# Mutations in a minibinder against RNA polymerase sigma70 factor

The target is RNA polymerase sigma70 factor from Bacteroidota.

Target sequence: MEKEFVQIISQNQGIIHKVCSIYCDSEEDRRDLFQEILAQLWKSFPSFRSESKFSTWMYRVALNTAITSFKKNKRQPDKSGLGIENFQLAVEEYDHETEEQIKLLYKAIANLSGIEKSIVLLYLENKKYEEIAEITGITQNYVRVKMNRIKAKLKKYMNI

Starting binder sequence: MSELEREYREVRRAYRRNRDRREYRRLYTQAQRALRGAELLGYSEEKKRRIARYFRAKLRALQR

In silico complex, binder last:
């Protein structure tokens, strides 16, 4: 069991990193959340019965852990966790308008609730609505409703 | 000088290269998410091309 767990994590830890990147801005916070997700995956591994893909199980545990950590965290993850700041380009070709629009998009995503962030993250990772429903534990129809509301929230925040 | 000093130099080079690769992958992921988000929000082809150009420039700068 321990050897199997390590192999699965080694082959799939990109999922954990992706979740950490959306919920945490600092490298320290990402490392802390990464370790907590590992602990939760380990706890749930004996009861995991291969009824779903390892990726579905890993996303579910990782997202639930991140949402719980977000609610309990005294530090606000007020940044999007997509941190594109402090990067410099050649001044003459620097597109300030595009950078501001990208920053605004990331800020709009950051203002979503934990479950809404999870849904939009999975969409941005090219998951189909059926897979999003399986991972989040809601119906596919409810995913569709939530996505429409998420689009409207993002457009309103971004004034578009 | 010594083989130990050479080994330390190689370890430090490997560490820096791995750090840059993580930052490169993170930035690339940000680019993919931004473009996918632009599609979600119905951005014009021109706006999507500007986003792609913006991230290409950042990725090129990072690889130096």
């Amino acid at each position: 069991m321990e050897k199997e767990f390590v192999q699965i994590i080694s082959q799939n830890q990109g999922i954990i990193h992706k979740v950490c990147s959306i919920y945490c801005d600092s490298e320290e916070d990402r490392r802390d959340l990464f370790q907590e997700i590992l602990a939760q995956l380990w706890k749930s591994f004996p009861s995991f019965r291969s009824e779903s893909k390892f990726s579905t199980w890993m996303y579910r545990v990782a997202l639930n852990t991140a949402i719980t950590s977000f609610k309990k965290n005294k530090r606000q993850p007020d940044k999007s966790g997509l941190g594109i700041e402090n990067f410099q380009l050649a001044v003459e070709e620097y597109d300030h308008e595009t950078e501001e629009q990208i920053k605004l998009l990331y800020k709009a995503i950051a203002n979503l609730s934990g479950i809404e962030k999870s849904i939009v993250l999975l969409y941005l990772e090219n998951k189909k609505y059926e897979e999003i429903a399986e991972i989040t534990g809601i119906t596919q129809n409810y995913v569709r409703v939530k996505m429409n509301r998420i689009k409207a929230k993002l457009k309103k925040y971004m004034n578009i | 000088m010594s083989e130990l000093e050479r080994e330390y130099r190689e370890v430090r080079r490997a560490y820096r290269r791995n750090r840059d690769r993580r930052e490169y992958r993170r930035l690339y992921t940000q680019a993919q998410r931004a473009l996918r988000g632009a599609e979600l929000l119905g951005y014009s082809e021109e706006k999507k091309r500007r986003i792609a150009r913006y991230f290409r420039a950042k990725l090129r700068a990072l690889q130096r």

All structures and binding effects here are model predictions, and experiments might show something different.

1. How does R33D compare with the starting binder? Result: It ranks far higher and becomes the running best. Arg33, in the binder's second helix, forms a salt bridge with target Glu125 and hydrogen bonds with Ser21 and the Lys18 backbone. With Asp33 the binder shifts, forming a salt bridge to target Lys18 and a hydrogen bond to Tyr106 while still touching Leu124. These pairings seem to outweigh having the like charge of Glu125 nearby.

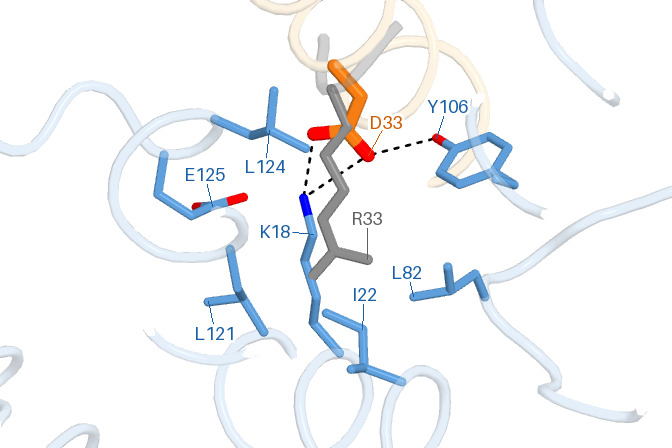
R33D, with the old side chain gray, the new one orange, and target residues including Lys18, Tyr106 and Glu125 blue. Each close-up shows one of several predicted models, with close polar atoms joined by dashes; some don't hold up in repeat predictions, and the text doesn't count them.

2. What does T29V do in the second helix? Result: The ranking holds about level, and Thr29 stays. Both side chains rest against target Lys18. Valine has nearly the shape of threonine, so the hydroxyl probably adds little.

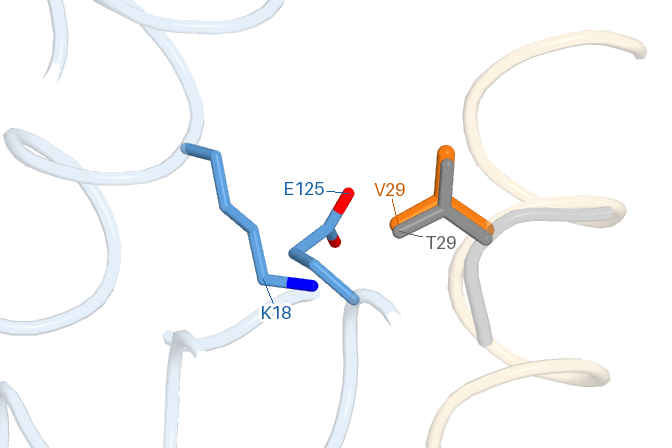
T29V beside target Lys18 and Glu125.

3. What about E39W, farther along that helix? Result: Predicted binding is essentially unchanged, and the mutation is not kept. Glutamate and tryptophan both only graze target Tyr123, so the large ring finds little to cover.

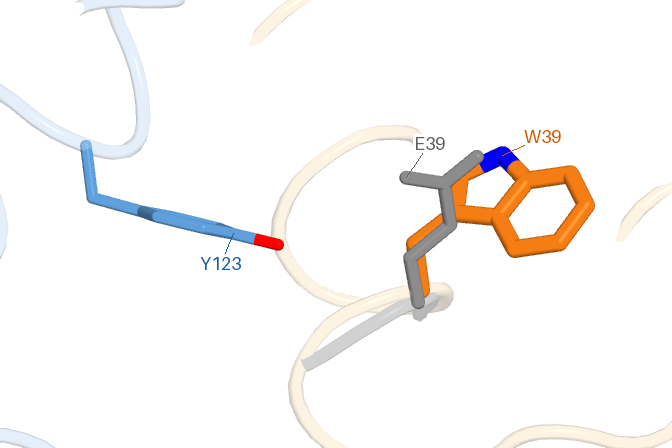
E39W near target Tyr123.

4. How does R36Q fare in the same helix? Result: It ranks about the same, leaving Arg36 in place. Glutamine preserves the hydrogen bonds to target Asn126 and the Tyr123 backbone, along with packing against Leu124. A positive charge appears unnecessary here.

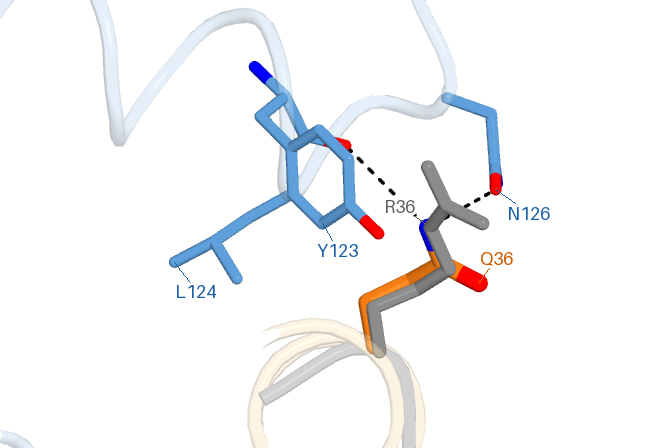
R36Q with target Tyr123, Leu124 and Asn126.

5. What happens with R36Y+L41E? Result: The calculation strongly disfavors the pair. In the running best, Arg36 hydrogen-bonds to the target, and Leu41, late in the second helix, lies against target Leu154, Lys155, Met158 and Ile160. A charge on this largely nonpolar patch could be costly, but the variant cannot be placed reliably, and neither mutation can be singled out.

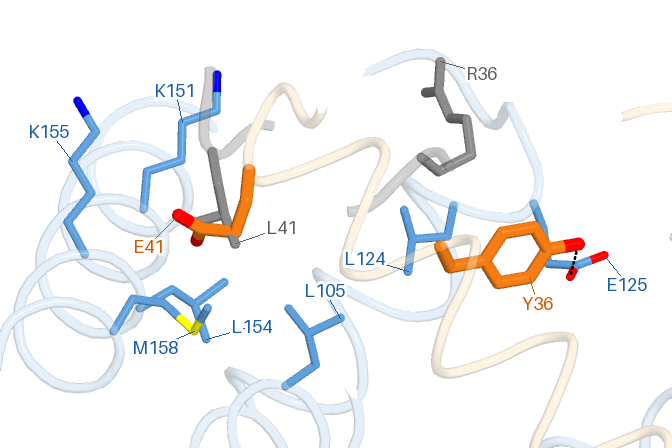
R36Y+L41E with target residues including Leu124, Leu154, Lys155 and Met158.

6. What is the effect of R50L in the third helix? Result: It is expected to hurt, so Arg50 stays. Arginine forms salt bridges with target Asp95 and Glu97, whereas leucine makes no lasting contact. Losing the charge pairing with this acidic stretch is the likely cost.

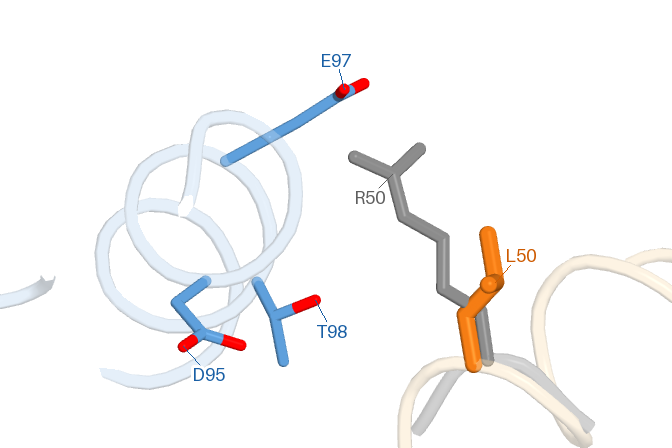
R50L near target Asp95, Glu97 and Thr98.

7. Where does D33W+R36Y+L41D rank? Result: It ranks far below the running best. The binder shifts, and Trp33 trades the bonds to target Lys18 and Tyr106 for nonpolar contacts including Ile22, Val120 and Leu121. Binder Tyr36 touches target Leu124 without arginine's hydrogen bonds, and Asp41 lacks leucine's contacts with target Leu154 and Ile160. Any of these losses may contribute.

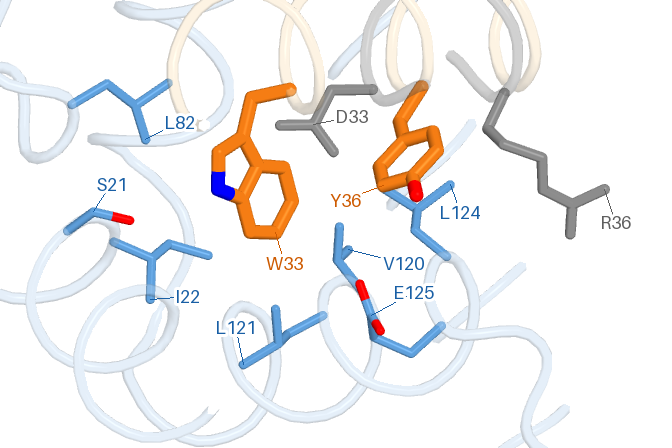
D33W+R36Y among target residues including Ile22, Val120, Leu121 and Leu124.

8. What follows from R36K+L40A+A57E? Result: Predicted binding is greatly reduced. Binder Lys36 keeps the hydrogen bond to target Asn126 but loses the one to the Tyr123 backbone. In the second helix, Ala40 falls short of target Met147 and Lys151, which leucine reaches, while Glu57 in the third only brushes target Val91. Binder Asp33 also loses its hydrogen bond to target Tyr106. Reduced packing at position 40 is a plausible cause, though it is not tested alone.

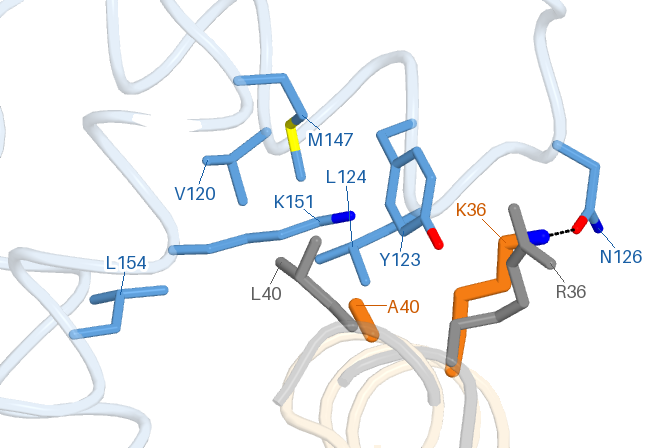
R36K+L40A with target residues including Tyr123, Asn126, Met147 and Lys151.

9. How does Q32D affect the design? Result: It makes little difference to the ranking and is not kept. Gln32, in the second helix, hydrogen-bonds to the backbone of target Leu124, a residue that aspartate hardly reaches. That bond seems dispensable.

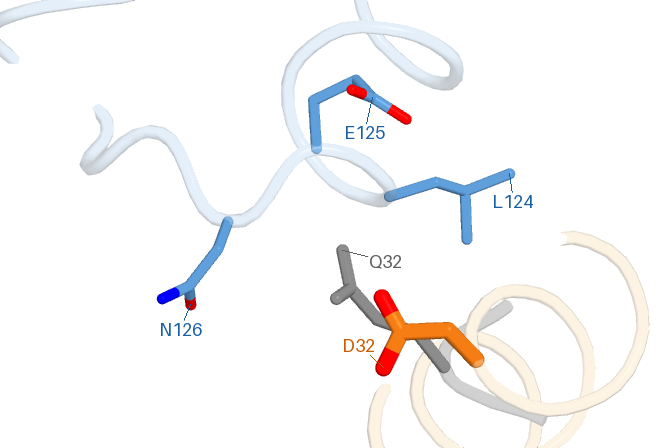
Q32D beside target Leu124, Glu125 and Asn126.

10. What does R36W do? Result: This variant ranks far lower. Tryptophan gives up the hydrogen bonds to target Tyr123 and Asn126 and settles among Ile22, Ile109, Val120, Leu121 and Leu124. The binder moves, and its Asp33 loses the hydrogen bond to target Tyr106. Accommodating the bulky ring apparently costs more than the new nonpolar contacts return.

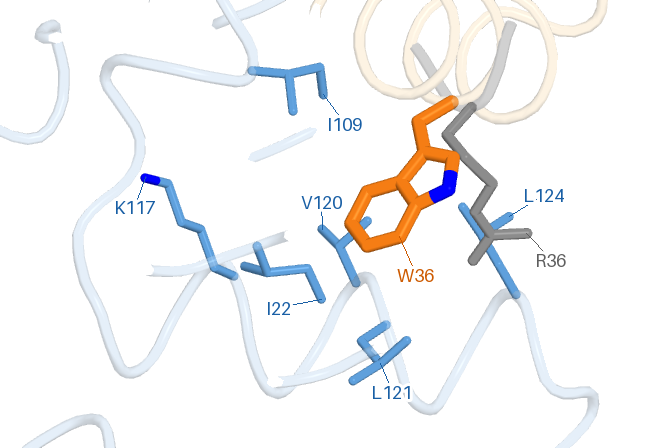
R36W, with the old binder laid onto the new pose, near target Ile22, Ile109, Val120 and Leu124.

11. How does Q30M+D33V+R36F, all in the second helix, compare? Result: It is strongly disfavored by the calculation. In a shifted pose, Met30 adds contact with target Phe87, Val33 meets target Tyr106 and Ile109, and Phe36 lies against target Val120, Tyr123, Leu124 and Met147. The polar bonds of Asp33 and Arg36 disappear, and binder Leu40 loses target Tyr123 and Met147. The added nonpolar surface may be displacing better interactions.

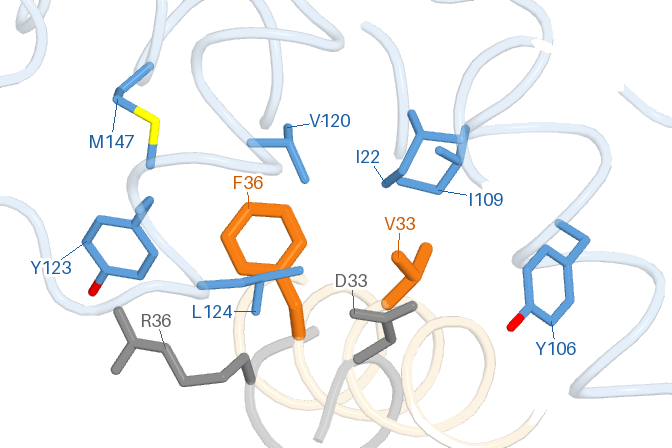
D33V+R36F with target residues including Tyr106, Ile109, Tyr123 and Met147.

12. What comes of D33M+K47L+K58G? Result: The combination is expected to hurt considerably. The binder shifts, with Met33 touching target Ile22 and Leu121 in place of aspartate's bonds to Lys18 and Tyr106. In the third helix, position 47 has only marginal contact either way, and Gly58 loses lysine's packing against target Phe87. Removing Asp33 is again a suspect, although glycine may also destabilize the helix.

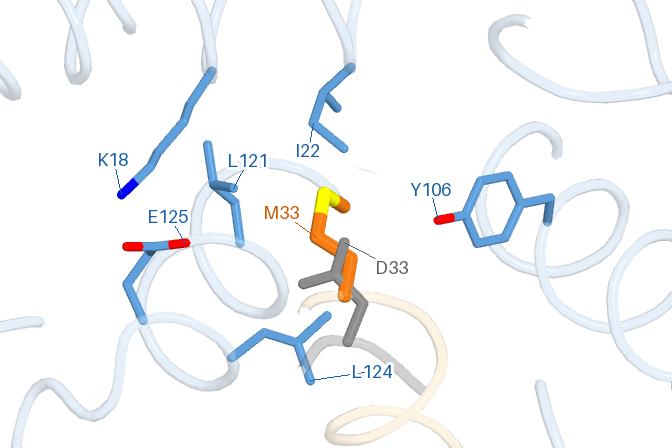
D33M among target residues including Lys18, Ile22, Tyr106 and Leu121.

13. What happens with R22P+A34S in the second helix? Result: Predicted binding is improved, and both mutations enter the running best. Neither residue at position 22 holds a target contact. Ala34 rests against target Ile102, while serine only skims Ile102 and Leu105. Elsewhere, binder Tyr54 gains contact with target Tyr94, and binder Gln32 loses its hydrogen bond. These contacts do not clearly explain the gain.

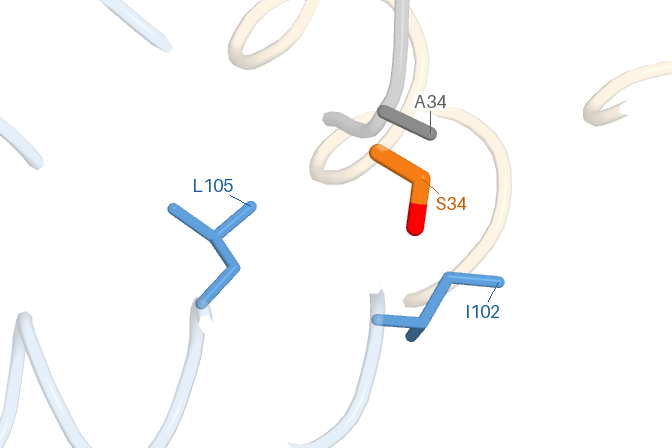
A34S near target Ile102 and Leu105.

14. How does Q32S+R36M fare? Result: It ranks about level with the running best and is not kept. Binder position 32 has little contact before or after. Met36 retains packing against target Tyr123, Leu124 and Asn126 without arginine's hydrogen bonds, suggesting that a flexible side chain that fits matters more than those bonds.

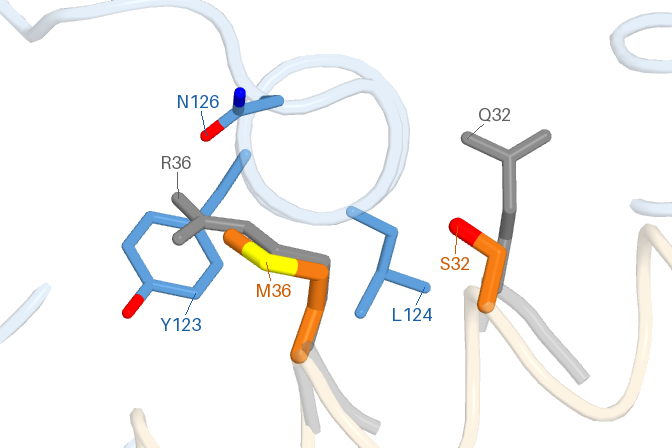
Q32S+R36M beside target Tyr123, Leu124 and Asn126.

15. What is the effect of E39W+L40W+Y54N? Result: Predicted binding is sharply reduced, and no dependable bound arrangement emerges. In the running best, Leu40 touches target Tyr123, Met147 and Lys151, while Tyr54 in the third helix covers target Tyr94, Thr98, Glu99 and Ile102. Small, polar asparagine would struggle to replace that ring. E39W alone changes little in variant 3, so suspicion falls on the other two mutations or on the combination.

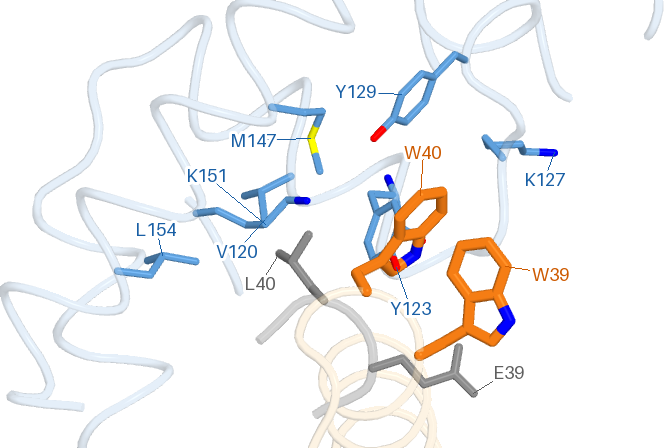
E39W+L40W, laid onto the earlier design's pose, near target Tyr123, Met147 and Lys151.

16. Where does R12K+R19P+L40W rank? Result: It ranks higher, and all three mutations are carried forward. Binder positions 12, in the first helix, and 19, in a loop, have no stable target contact before or after. Trp40 keeps leucine's partners, adds target Val120, Ile150 and Leu154, and hydrogen-bonds through its backbone to Lys151. Neighboring Leu41 loses some contacts, while binder Tyr43 and Lys47 gain target Met158 and Gln101, respectively. Fuller packing of this hydrophobic patch probably helps, though L40W is not isolated. It also makes Y54N the likelier problem in variant 15.

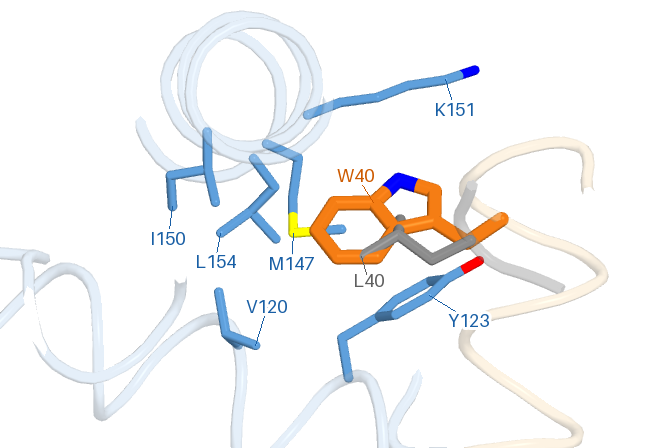
L40W among target Val120, Tyr123, Met147, Ile150, Lys151 and Leu154.

17. What does R26E+Q30R do in the second helix? Result: The calculation has no clear preference, so the running best stands. Glu26 loses arginine's contact with target Phe87, and Arg30 meets target Tyr106 more lightly than glutamine does. These contacts may be minor, or offset by gains such as a hydrogen bond from binder Arg25 to target His17.

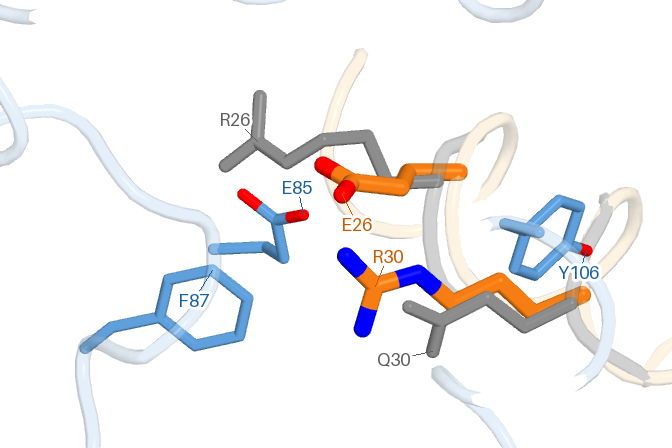
R26E+Q30R near target Glu85, Phe87 and Tyr106.

18. What about R64K, at the binder's C-terminus? Result: Predicted binding is about the same, and Arg64 stays. Both residues are positively charged, and neither engages the target consistently.

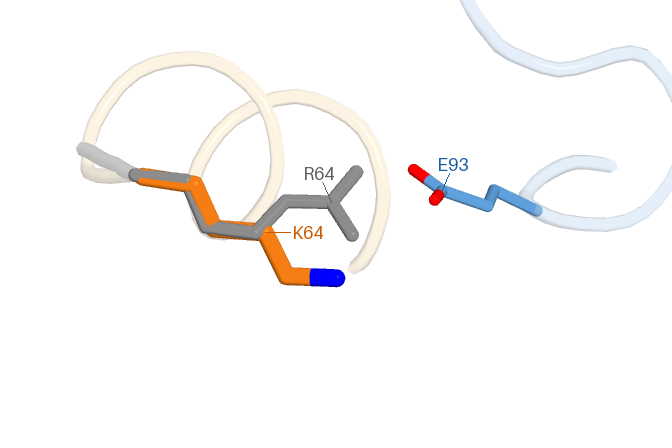
R64K with target Glu93.

The best design overall is variant 16, which carries R12K+R19P+R22P+R33D+A34S+L40W. It ranks far higher than the start, and its interface is predicted with confidence.

Final binder sequence: MSELEREYREVKRAYRRNPDRPEYRRLYTQAQDSLRGAEWLGYSEEKKRRIARYFRAKLRALQR

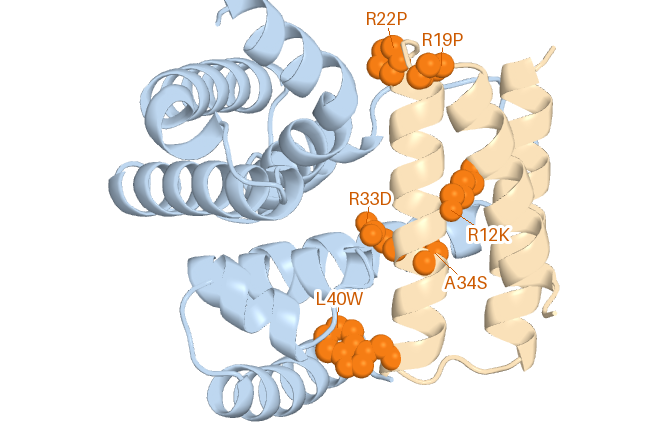
The final complex, with the target pale blue, the binder pale orange, and side chains that differ from the start as orange spheres.

What does this target want from a binder? Along the binder's second helix, the predictions favor a short acidic side chain at position 33, where aspartate pairs with target Lys18 and Tyr106. They also appear to favor a large hydrophobic residue at position 40, against the patch around target Tyr123, Met147 and Leu154. Binder position 36 accepts flexible arginine, glutamine or methionine beside target Leu124.

On the third helix, arginine is favored over leucine at position 50, probably because of target Asp95 and Glu97, although those salt bridges are not evident in the final model. Keeping aromatic Tyr54 against target Tyr94 and Ile102, and nonpolar Leu41 against target Met158, also looks preferable, on evidence from combined mutations only.

The predictions disfavor tryptophan at binder position 36. Every combination with another aromatic residue there, a hydrophobic residue at 33 or an acid at 41 also ranks far lower. Added hydrophobic bulk seems useful where it extends existing packing, and costly where it moves the binder and disrupts the polar bonds at position 33.